Tuning an antibody against succinate dehydrogenase assembly factor 2

The starting design is an antibody Fv, with a heavy chain (HC) and a light chain (LC), set against a largely helical face of succinate dehydrogenase assembly factor 2 from Teredinibacter turnerae. All structures and binding effects described here come from computation, and none has been measured.

Target: MDINRLRWASRRGMLELDLVLLPFLENHFHSLNAEDQRFFETLLECEDQDLFNWFLRKNLPDDENLRRIVTIILSHTGLQDGR

Starting design: VH: QVQLVQSGAEVKKPGSSVKVSCKASGYTISLYITHWVRQAPGQGLEWIGYIFLALGITEYNQKFKDKATITADESTNTAYMELSSLRSEDTAVYYCARFSYNRAYWGQGTLVTVSS VL: DIQMTQSPSTLSASVGDRVTITCSASSSVDMVHWYQQKPGKAPKLLIYTTDKLESGVPARFSGSGSGTEFTLTISSLQPDDFATYYCHQFGLTSSTFGQGTKVEVK

Here is the predicted structure of the unmutated complex.
């Protein structure tokens, strides 16, 4: 998926999610290895309610690949458990 | 039931300050962005800024950067906006709001009147 | 900062008329939201993400557009539709309302 399609898919129309996803895409996506980049692309296919639950309520996903990319995103946004 | 309840109307003299409160119910205020919007008499809607406690972010319209201070208190589930150095042109109804992708929740508005 | 300019500022119309309000952005935006406001009340969301109707909004309302040009259309104006309408966009660091369009009785 090219960067313009990723940017479009990261813009959810819910500003709370946009503030997590768009800065991560712009500042950290290019530093991910190819596998984690694919996990990010898969994450963008998920529903906004799930993304909100994972990022803001910090209920990590059961799927190990999604859990990995969500944990990476949380570490860059300062949303990790414990602060 | 998501609800935003604002503090009551204020009459202020020029040069003073005012702090408007916005108590949220039905959700945790720190997990969502709270916006502030004003409307001067007979005028349109003007965005002032927002606070997002979850990410520690406060953003302001450049016009209001030296006028407004937006804060929130998670323990009381309440957002605040303080306006300083009030002038007559600050007379307006001030709204707090939460904008979701398919819903908008507005407080009832707080009239701030600045007159000598 | 993105400026949002609505046209017209005031529109005189009769019940049954087709009403079109436009919103022009100073630079490209991803989406626009439309609000209706009646005197003494907070704004009410009509259209979100450019073209989707909020629950309970009559089908005579529709939205369209992309880039810098967006449109709100009322296909057959009803008495309840005399009000002021605002377009709204927001991004990460700023939010902008259009200046409003008052739809009033001819």
């Amino acid at each position: 998926m090219d960067i313009n399609r990723l940017r479009w898919a990261s813009r959810r129309g819910m500003l709370e999610l946009d503030l997590v996803l768009l800065p991560f895409l712009e500042n950290h996506f290019h530093s991910l290895n190819a596998e984690d980049q694919r996990f990010f692309e898969t994450l963008l296919e998920c529903e906004d309610q799930d993304l909100f639950n994972w990022f803001l309520r910090k209920n990590l996903p059961d799927d190990e690949n999604l859990r990995r990319i969500v944990t990476i995103i949380l570490s860059h946004t300062g949303l990790q458990d414990g602060r | 039931q998501v609800q935003l309840v604002q503090s009551g109307a204020e009459v202020k003299k020029p040069g003073s300050s005012v702090k408007v409160s916005c108590k949220a119910s039905g959700y945790t205020i720190s997990l969502y962005i709270t916006h502030w919007v004003r409307q001067a008499p007979g005028q349109g809607l003007e965005w002032i800024g927002y606070i997002f406690l979850a990410l520690g972010i406060t953003e302001y319209n450049q016009k209001f950067k030296d006028k407004a201070t937006i804060t929130a208190d998670e323990s009381t589930n309440t957002a605040y906006m303080e306006l300083s150095s009030l002038r007559s042109e600050d007379t307006a109804v001030y709204y707090c709001a939460r904008f979701s992708y398919n819903r908008a929740y507005w407080g009832q508005g707080t009239l701030v009147t600045v007159s000598s | 900062d993105i400026q949002m300019t609505q046209s017209p500022s005031t529109l005189s119309a009769s019940v049954g008329d087709r009403v079109t309000i436009t919103c022009s952005a100073s630079s490209s935006v991803d989406m626009v939201h439309w609000y209706q406001q009646k005197p003494g009340k907070a704004p009410k969301l009509l259209i979100y993400t450019t073209d989707k109707l909020e629950s309970g909004v009559p089908a005579r309302f529709s939205g369209s557009g992309s880039g810098t040009e967006f449109t709100l259309t009322i296909s057959s104006l009803q008495p309840d539709d005399f009000a002021t309408y605002y377009c709204h966009q927001f991004g990460l660091t700023s939010s902008t309302f259009g200046q409003g369009t008052k739809v009033e009785v001819k």

Residues are numbered sequentially along each chain. HC Leu31, Tyr32 and Ile33 in CDR-H1 cover target Met14, Leu15, Glu16, Phe52 and Arg57. In CDR-H2, HC Tyr50, Phe52 and Leu55 gather around target Leu19. LC Asp30 in CDR-L1 forms a salt bridge with target Arg11, while LC Phe90 and Leu92 in CDR-L3 lie along the target from Leu15 to Pro23. Each trial mutates the running best, initially this design, and is compared with it.

Problem: What does tyrosine in place of HC Leu55 do?

Solution: It is predicted to be strongly damaging. Leucine rests against target Leu19 and Leu79. Tyrosine leaves both for target Val20, Leu56 and Thr77, and hydrogen bonds to the backbone of target Phe55. The new contacts apparently cannot replace leucine's hydrophobic fit, and the starting design stays.

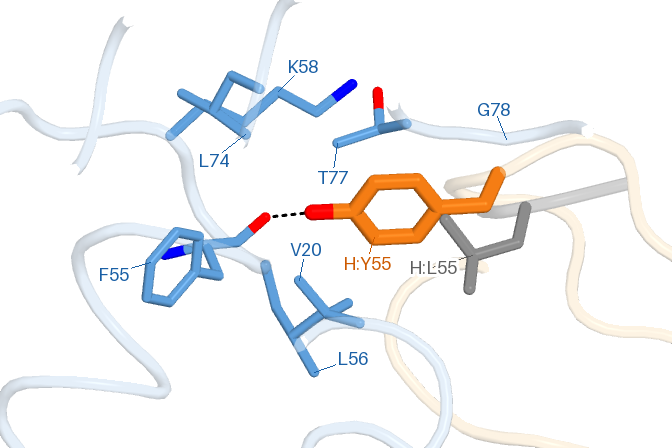
Tyrosine in place of HC Leu55 near target Val20, Leu56 and Thr77, with the old side chain gray, the new one orange and the target blue. Here and below, any dashes link polar atoms that lie close in one sampled model; the text follows the consensus of the predictions, so the two can differ.

Problem: How about glutamine in place of HC Ile33 and glutamate in place of LC Asp30?

Solution: The pair is predicted to be highly deleterious and is dropped. Isoleucine contacts target Leu15 and Glu16, and aspartate pairs with target Arg11, but the variant has no reliable placement. A polar amide may suit the Leu15 surface poorly, though either mutation could be responsible.

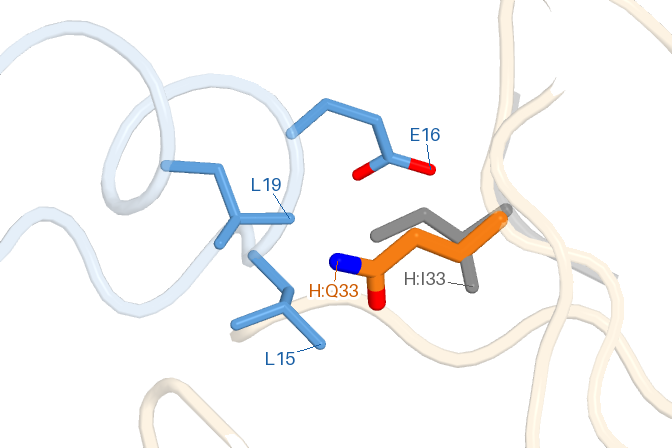
Glutamine in place of HC Ile33, overlaid on the earlier pose by target Leu15, Glu16 and Leu19.

Problem: What follows from lysine in place of HC Leu31, isoleucine in place of LC Phe90 and phenylalanine in place of LC Leu92?

Solution: This set is predicted to be damaging and is not kept. Lysine trades contact with target Arg57 for a hydrogen bond to the backbone of target Leu56, possibly bringing positive charges close. Isoleucine preserves the contacts at LC 90, and phenylalanine gains target Leu15 but loses Pro23. Their separate effects are unknown.

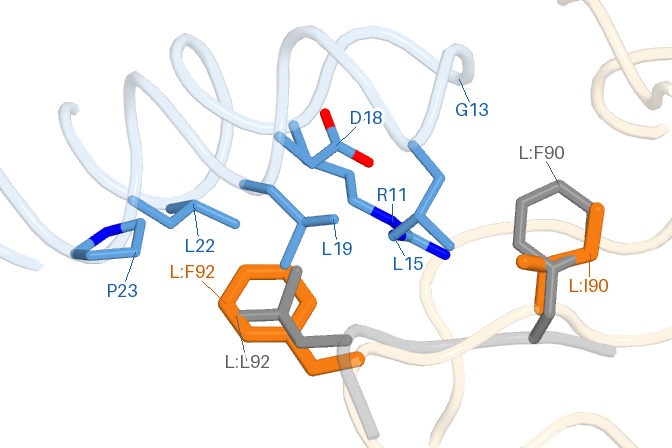
Isoleucine in place of LC Phe90 and phenylalanine in place of LC Leu92, by target Leu15, Leu19 and Leu22.

Problem: How does the design take arginine in place of HC Leu55, serine in place of LC Gly91 and glutamine in place of LC Leu92?

Solution: The result is predicted to be severely deleterious, so the running best stands. The antibody shifts pose, with arginine meeting target Leu15 and forming a salt bridge to Glu16. Serine only grazes target Arg11, and glutamine retains just target Leu22. Removing both leucines from target Leu19 plausibly unseats the original arrangement.

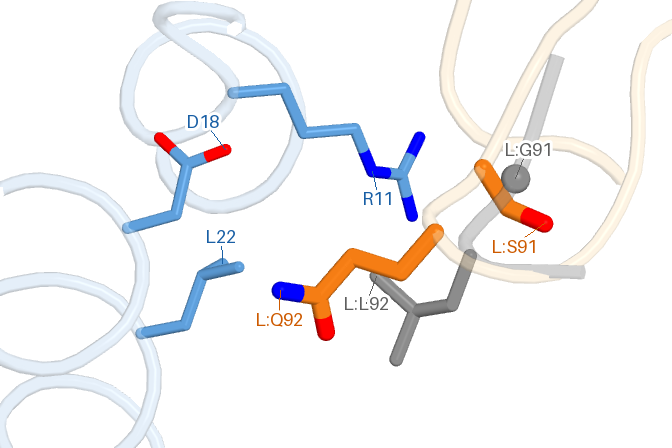
Serine in place of LC Gly91 and glutamine in place of LC Leu92 near target Arg11, Asp18 and Leu22, with the old binder overlaid on the new pose.

Problem: What about glutamine in place of HC Ile33, tyrosine in place of LC Phe90 and serine in place of LC Thr93?

Solution: Together they are predicted to be very damaging and are discarded. No dependable pose emerges. The threonine had no stable target contact, so suspicion falls on the other two mutations, which add polar groups beside target Leu15.

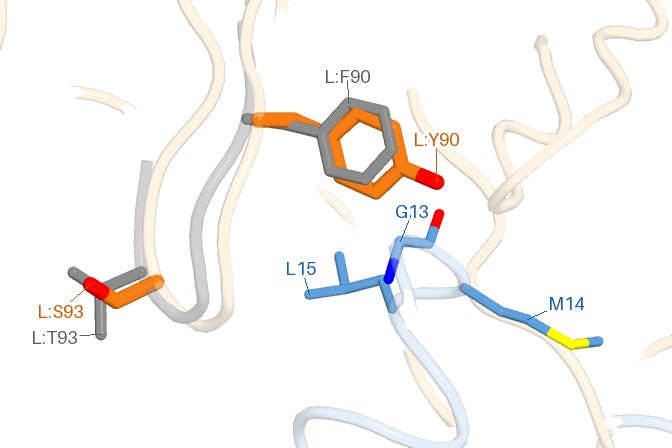
Tyrosine in place of LC Phe90 and serine in place of LC Thr93, overlaid on the earlier pose by target Gly13, Met14 and Leu15.

Problem: What happens with leucine in place of LC Phe90?

Solution: This mutation is predicted to be beneficial and joins the running best. Leucine keeps both the backbone hydrogen bond to target Arg11 and the contact with target Leu15. Nearby, LC Leu92 gives up target Asp18 and reaches Leu15. The smaller side chain may let the two binder leucines close around that hydrophobic residue.

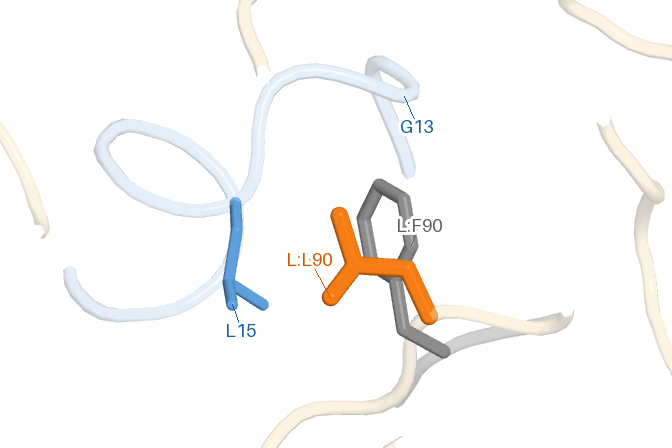
Leucine in place of LC Phe90, beside target Gly13 and Leu15.

Problem: What comes of valine in place of HC Ile33 and threonine in place of LC Gly91?

Solution: The pair is predicted to be neutral, leaving the running best unchanged. Valine, branched and nonpolar like isoleucine, keeps target Leu15 and Glu16, including the backbone hydrogen bond to Glu16. Threonine, like glycine, only brushes target Leu15. HC Tyr32 gains target Glu16, while LC Leu92 slips from target Leu15 back to Asp18.

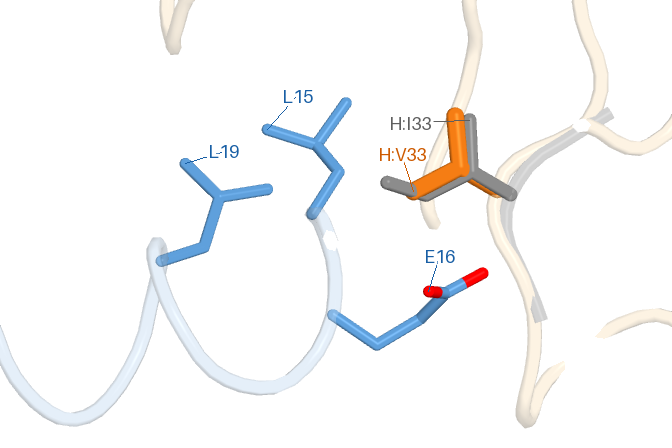
Valine in place of HC Ile33, by target Leu15, Glu16 and Leu19.

Problem: How do lysine in place of HC Tyr32, serine in place of HC Leu55 and tyrosine in place of LC Leu92 fare?

Solution: They are predicted to be highly deleterious and are left behind. The variant cannot be placed with confidence. The original tyrosine covers target Met14 and Phe52, and both leucines touch target Leu19, so several hydrophobic supports are probably disturbed at once.

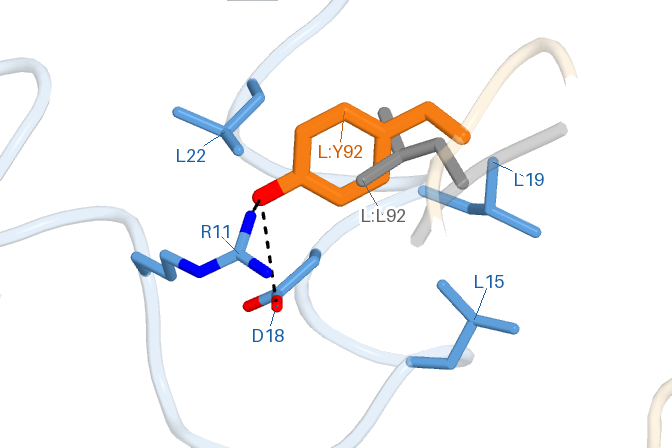
Tyrosine in place of LC Leu92, near target Leu15, Leu19 and Leu22.

Problem: What does asparagine in place of HC Ser100, in CDR-H3, change?

Solution: It is predicted to be tolerated, with no clear gain, so serine stays. Serine has no lasting contact here and asparagine merely skims target Met14, which fits an exchange of small polar residues at the interface edge.

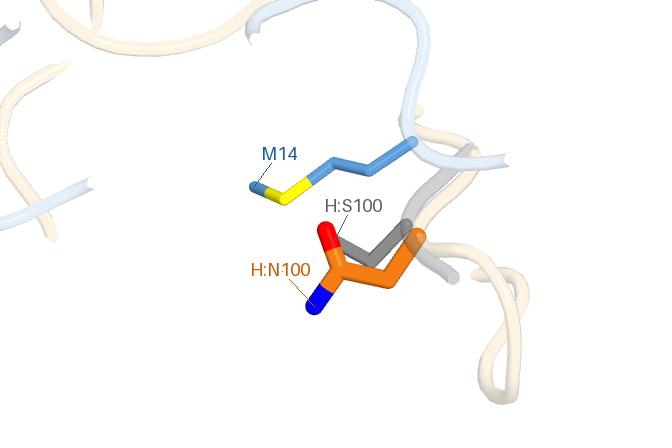
Asparagine in place of HC Ser100, next to target Met14.

Problem: What if we put tryptophan in place of HC Ile33, phenylalanine in place of HC Tyr101 and tyrosine in place of LC Leu90?

Solution: The combination is predicted to be severely damaging and is rejected. Its pose is uncertain. HC Tyr101 only lightly meets target Arg12, Gly13, Met14 and Asp48, so the likelier trouble is two bulky rings crowding target Leu15.

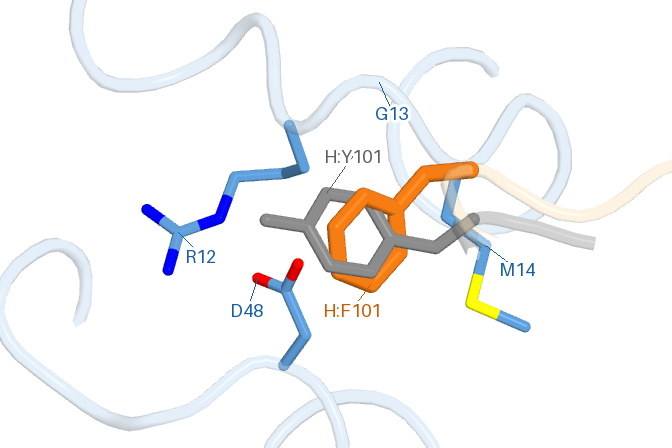
Phenylalanine in place of HC Tyr101, overlaid on the earlier pose by target Arg12, Gly13, Met14 and Asp48.

Problem: What is the effect of isoleucine in place of LC Leu92?

Solution: This swap is predicted to be deleterious, and leucine remains. Isoleucine holds target Leu15 and Leu19 but exchanges Leu22 for Asp18, while LC Asp30 gains contact with target Arg11. Branching closer to the backbone seems to fit this row of target leucines less well.

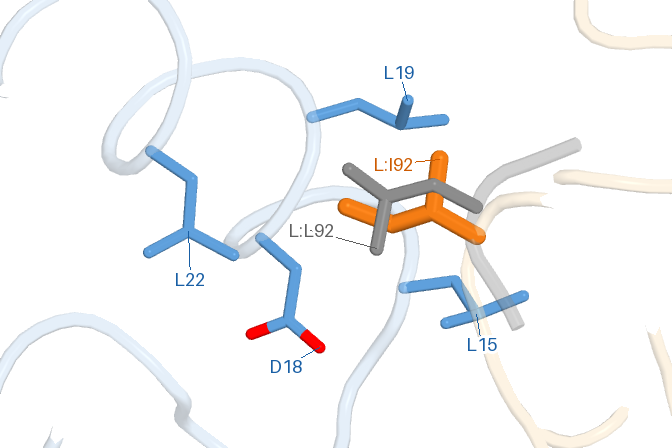
Isoleucine in place of LC Leu92, by target Leu15, Asp18, Leu19 and Leu22.

Problem: Where do phenylalanine in place of HC Ala54 and aspartate in place of HC Tyr101 lead?

Solution: They are predicted to be advantageous, and both enter the running best. The ring in CDR-H2 settles against target Leu56 and Leu79, which alanine hardly reached, although HC Leu55 loses Leu79. Aspartate just brushes target Met14, and HC Ser100 now rests against that methionine. Either change in packing could supply the gain.

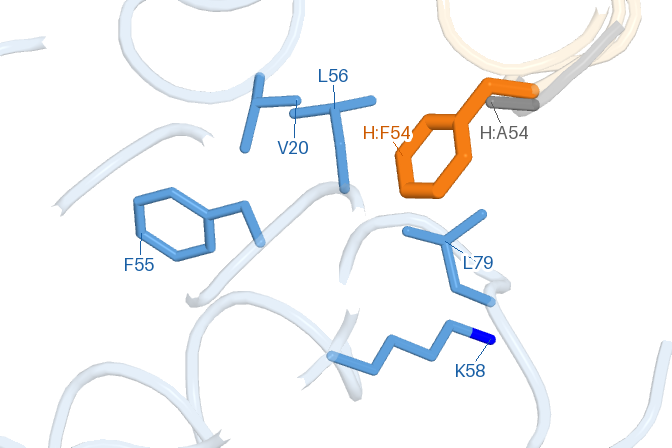
Phenylalanine in place of HC Ala54, near target Leu56 and Leu79.

Problem: What results from tryptophan in place of HC Tyr32, leucine in place of HC Phe52 and tryptophan in place of LC Leu92?

Solution: The trio is predicted to be strongly deleterious and is set aside. No trustworthy pose forms. It removes tyrosine's hydrogen bond to target Arg57, shrinks the side chain spanning target Glu16, Leu19 and Leu56, and adds bulk by target Leu22. Any of these might upset the fit.

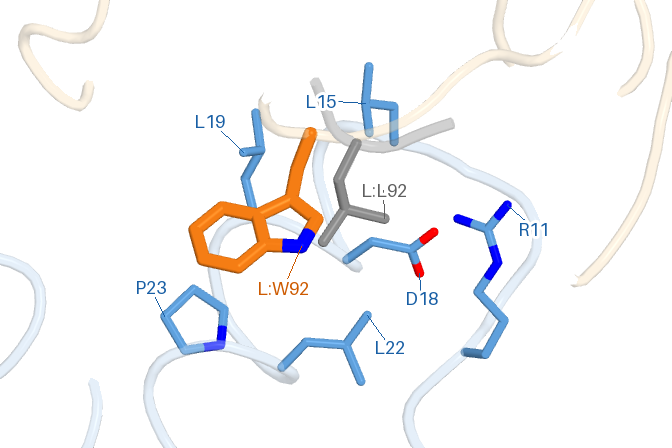
Tryptophan in place of LC Leu92, near target Leu15, Leu19 and Leu22.

Problem: How about glutamate in place of HC Tyr32 with valine in place of HC Ile33?

Solution: This pairing is predicted to be very damaging and is not adopted. Glutamate still touches target Phe52, but loses Met14 and the Arg57 hydrogen bond, and puts negative charge near target Glu16. HC Ser100 also loses target Met14. Valine preserves isoleucine's contacts, making glutamate the probable cause.

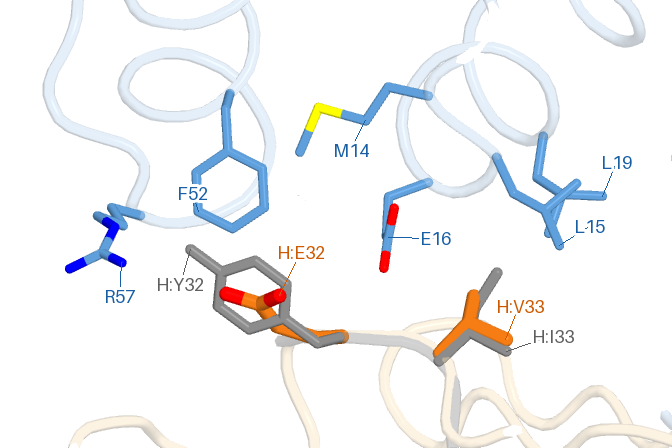
Glutamate in place of HC Tyr32 and valine in place of HC Ile33, by target Met14, Glu16, Phe52 and Arg57.

Problem: What do isoleucine in place of HC Leu31, valine in place of HC Ile33 and alanine in place of HC Phe54 do together?

Solution: They are predicted to be beneficial, and all are carried forward. Isoleucine sits against target Phe52 and Leu56, which leucine only skimmed in the running best, and valine keeps its predecessor's contacts. Alanine largely releases target Leu56 and Leu79, but HC Leu55 regains Leu79 and HC Tyr50 picks up target Leu19. Neighboring nonpolar residues seem to take over the ring's job, though no mutation can be credited alone.

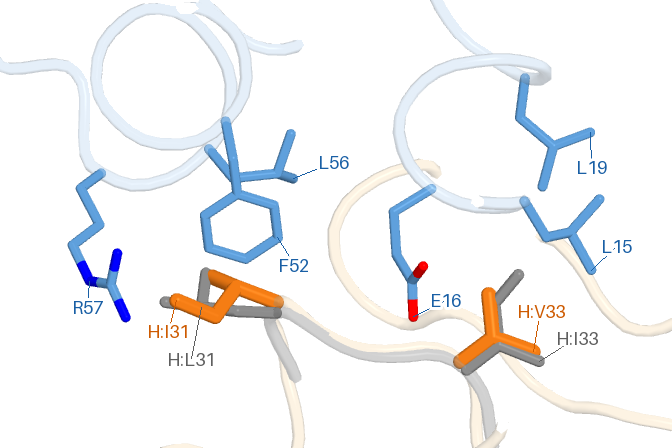
Isoleucine in place of HC Leu31 and valine in place of HC Ile33, by target Leu15, Glu16, Phe52 and Leu56.

Problem: What happens with serine in place of HC Leu53, in CDR-H2?

Solution: It is predicted to be neutral, and the running best is retained. Neither side chain holds a steady target contact, which probably explains the indifference.

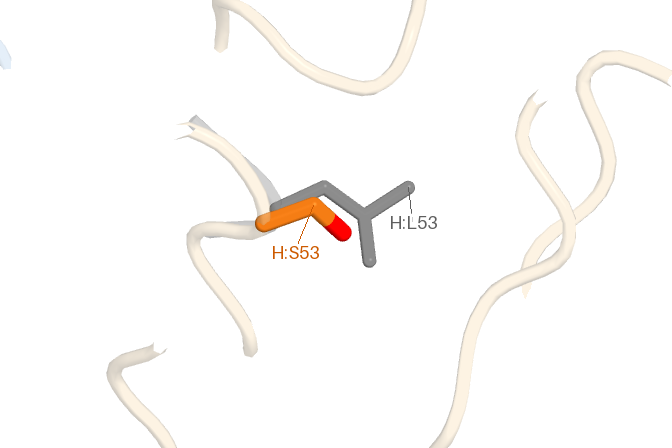
Serine in place of HC Leu53, with no target residue near enough to draw.

Problem: What follows from glutamate in place of HC Ile31, arginine in place of HC Ser100 and tyrosine in place of LC Leu90?

Solution: The set is predicted to be highly damaging and is dropped. Glutamate gains a salt bridge to target Arg57 but abandons Phe52 and Leu56. Arginine stays on target Met14. Tyrosine makes backbone-mediated hydrogen bonds with target Arg11 and Gly13, yet both it and LC Leu92 lose target Leu15. The polar gains apparently fall short of the hydrophobic losses.

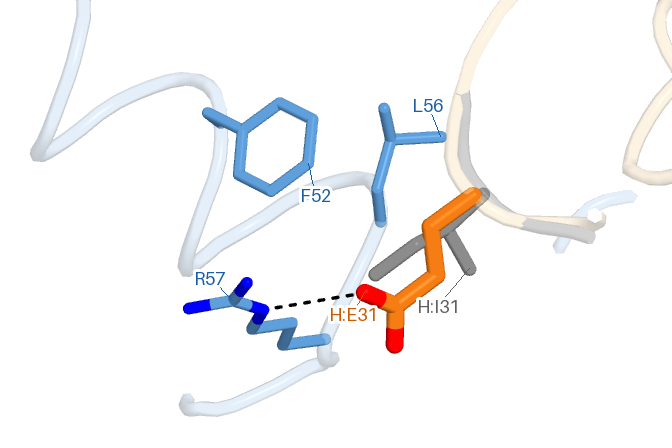
Glutamate in place of HC Ile31, by target Phe52, Leu56 and Arg57.

Problem: How do aspartate in place of HC Tyr32, proline in place of HC Asp101 and tyrosine in place of LC Leu90 fare?

Solution: These are predicted to be severely deleterious and are not kept. Aspartate forfeits the ring's contacts and sits near the like-charged target Glu16. Proline takes over target Met14 from HC Ser100, and CDR-L3 again loses target Leu15. Repulsion and lost packing may both contribute.

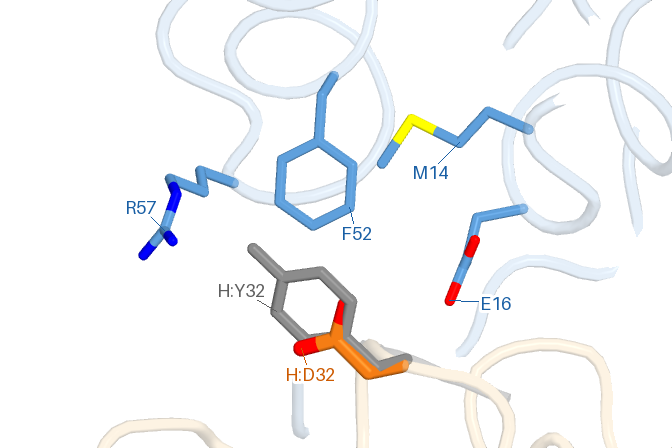
Aspartate in place of HC Tyr32, near target Met14, Glu16, Phe52 and Arg57.

The overall best design carries HC Ile31, Val33 and Asp101 plus LC Leu90, with HC 54 back at alanine. Its interface is confidently modelled, and it is predicted to be a large improvement on the start.

Final design: VH: QVQLVQSGAEVKKPGSSVKVSCKASGYTISIYVTHWVRQAPGQGLEWIGYIFLALGITEYNQKFKDKATITADESTNTAYMELSSLRSEDTAVYYCARFSDNRAYWGQGTLVTVSS VL: DIQMTQSPSTLSASVGDRVTITCSASSSVDMVHWYQQKPGKAPKLLIYTTDKLESGVPARFSGSGSGTEFTLTISSLQPDDFATYYCHQLGLTSSTFGQGTKVEVK

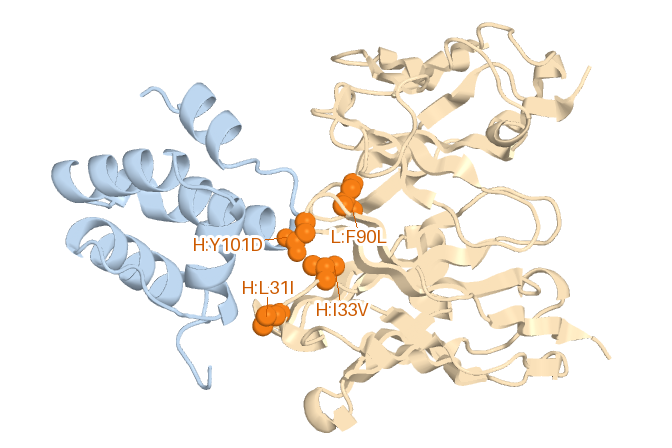
The final complex, with the target pale blue, the binder pale orange and side chains that differ from the start as orange spheres.

For this target, the predictions favor close hydrophobic packing around its Leu15 and Leu19. That means leucine at LC 90, LC 92 and HC 55, the best-supported choices because each position was mutated alone, with valine or isoleucine at HC 33 and the retained HC Tyr50, Phe52 and Ile57. The favored design also uses HC Ile31 to cover target Phe52 and Leu56, and HC Tyr32 to span target Met14, Glu16 and Phe52 while hydrogen bonding to Arg57. At the edges, LC Asp30 pairs with target Arg11, LC Met31 meets target Gly13 and HC Ser100 touches target Met14.

The predictions disfavor tyrosine at HC 55 and isoleucine at LC 92. On the weaker evidence of combined mutations, they also argue against acids at HC 32 beside target Glu16, charges at HC 31, glutamine or tryptophan at HC 33, tyrosine at LC 90 and aromatic rings at LC 92. Above all, they favor keeping hydrophobic contacts over trading them for a new hydrogen bond or salt bridge.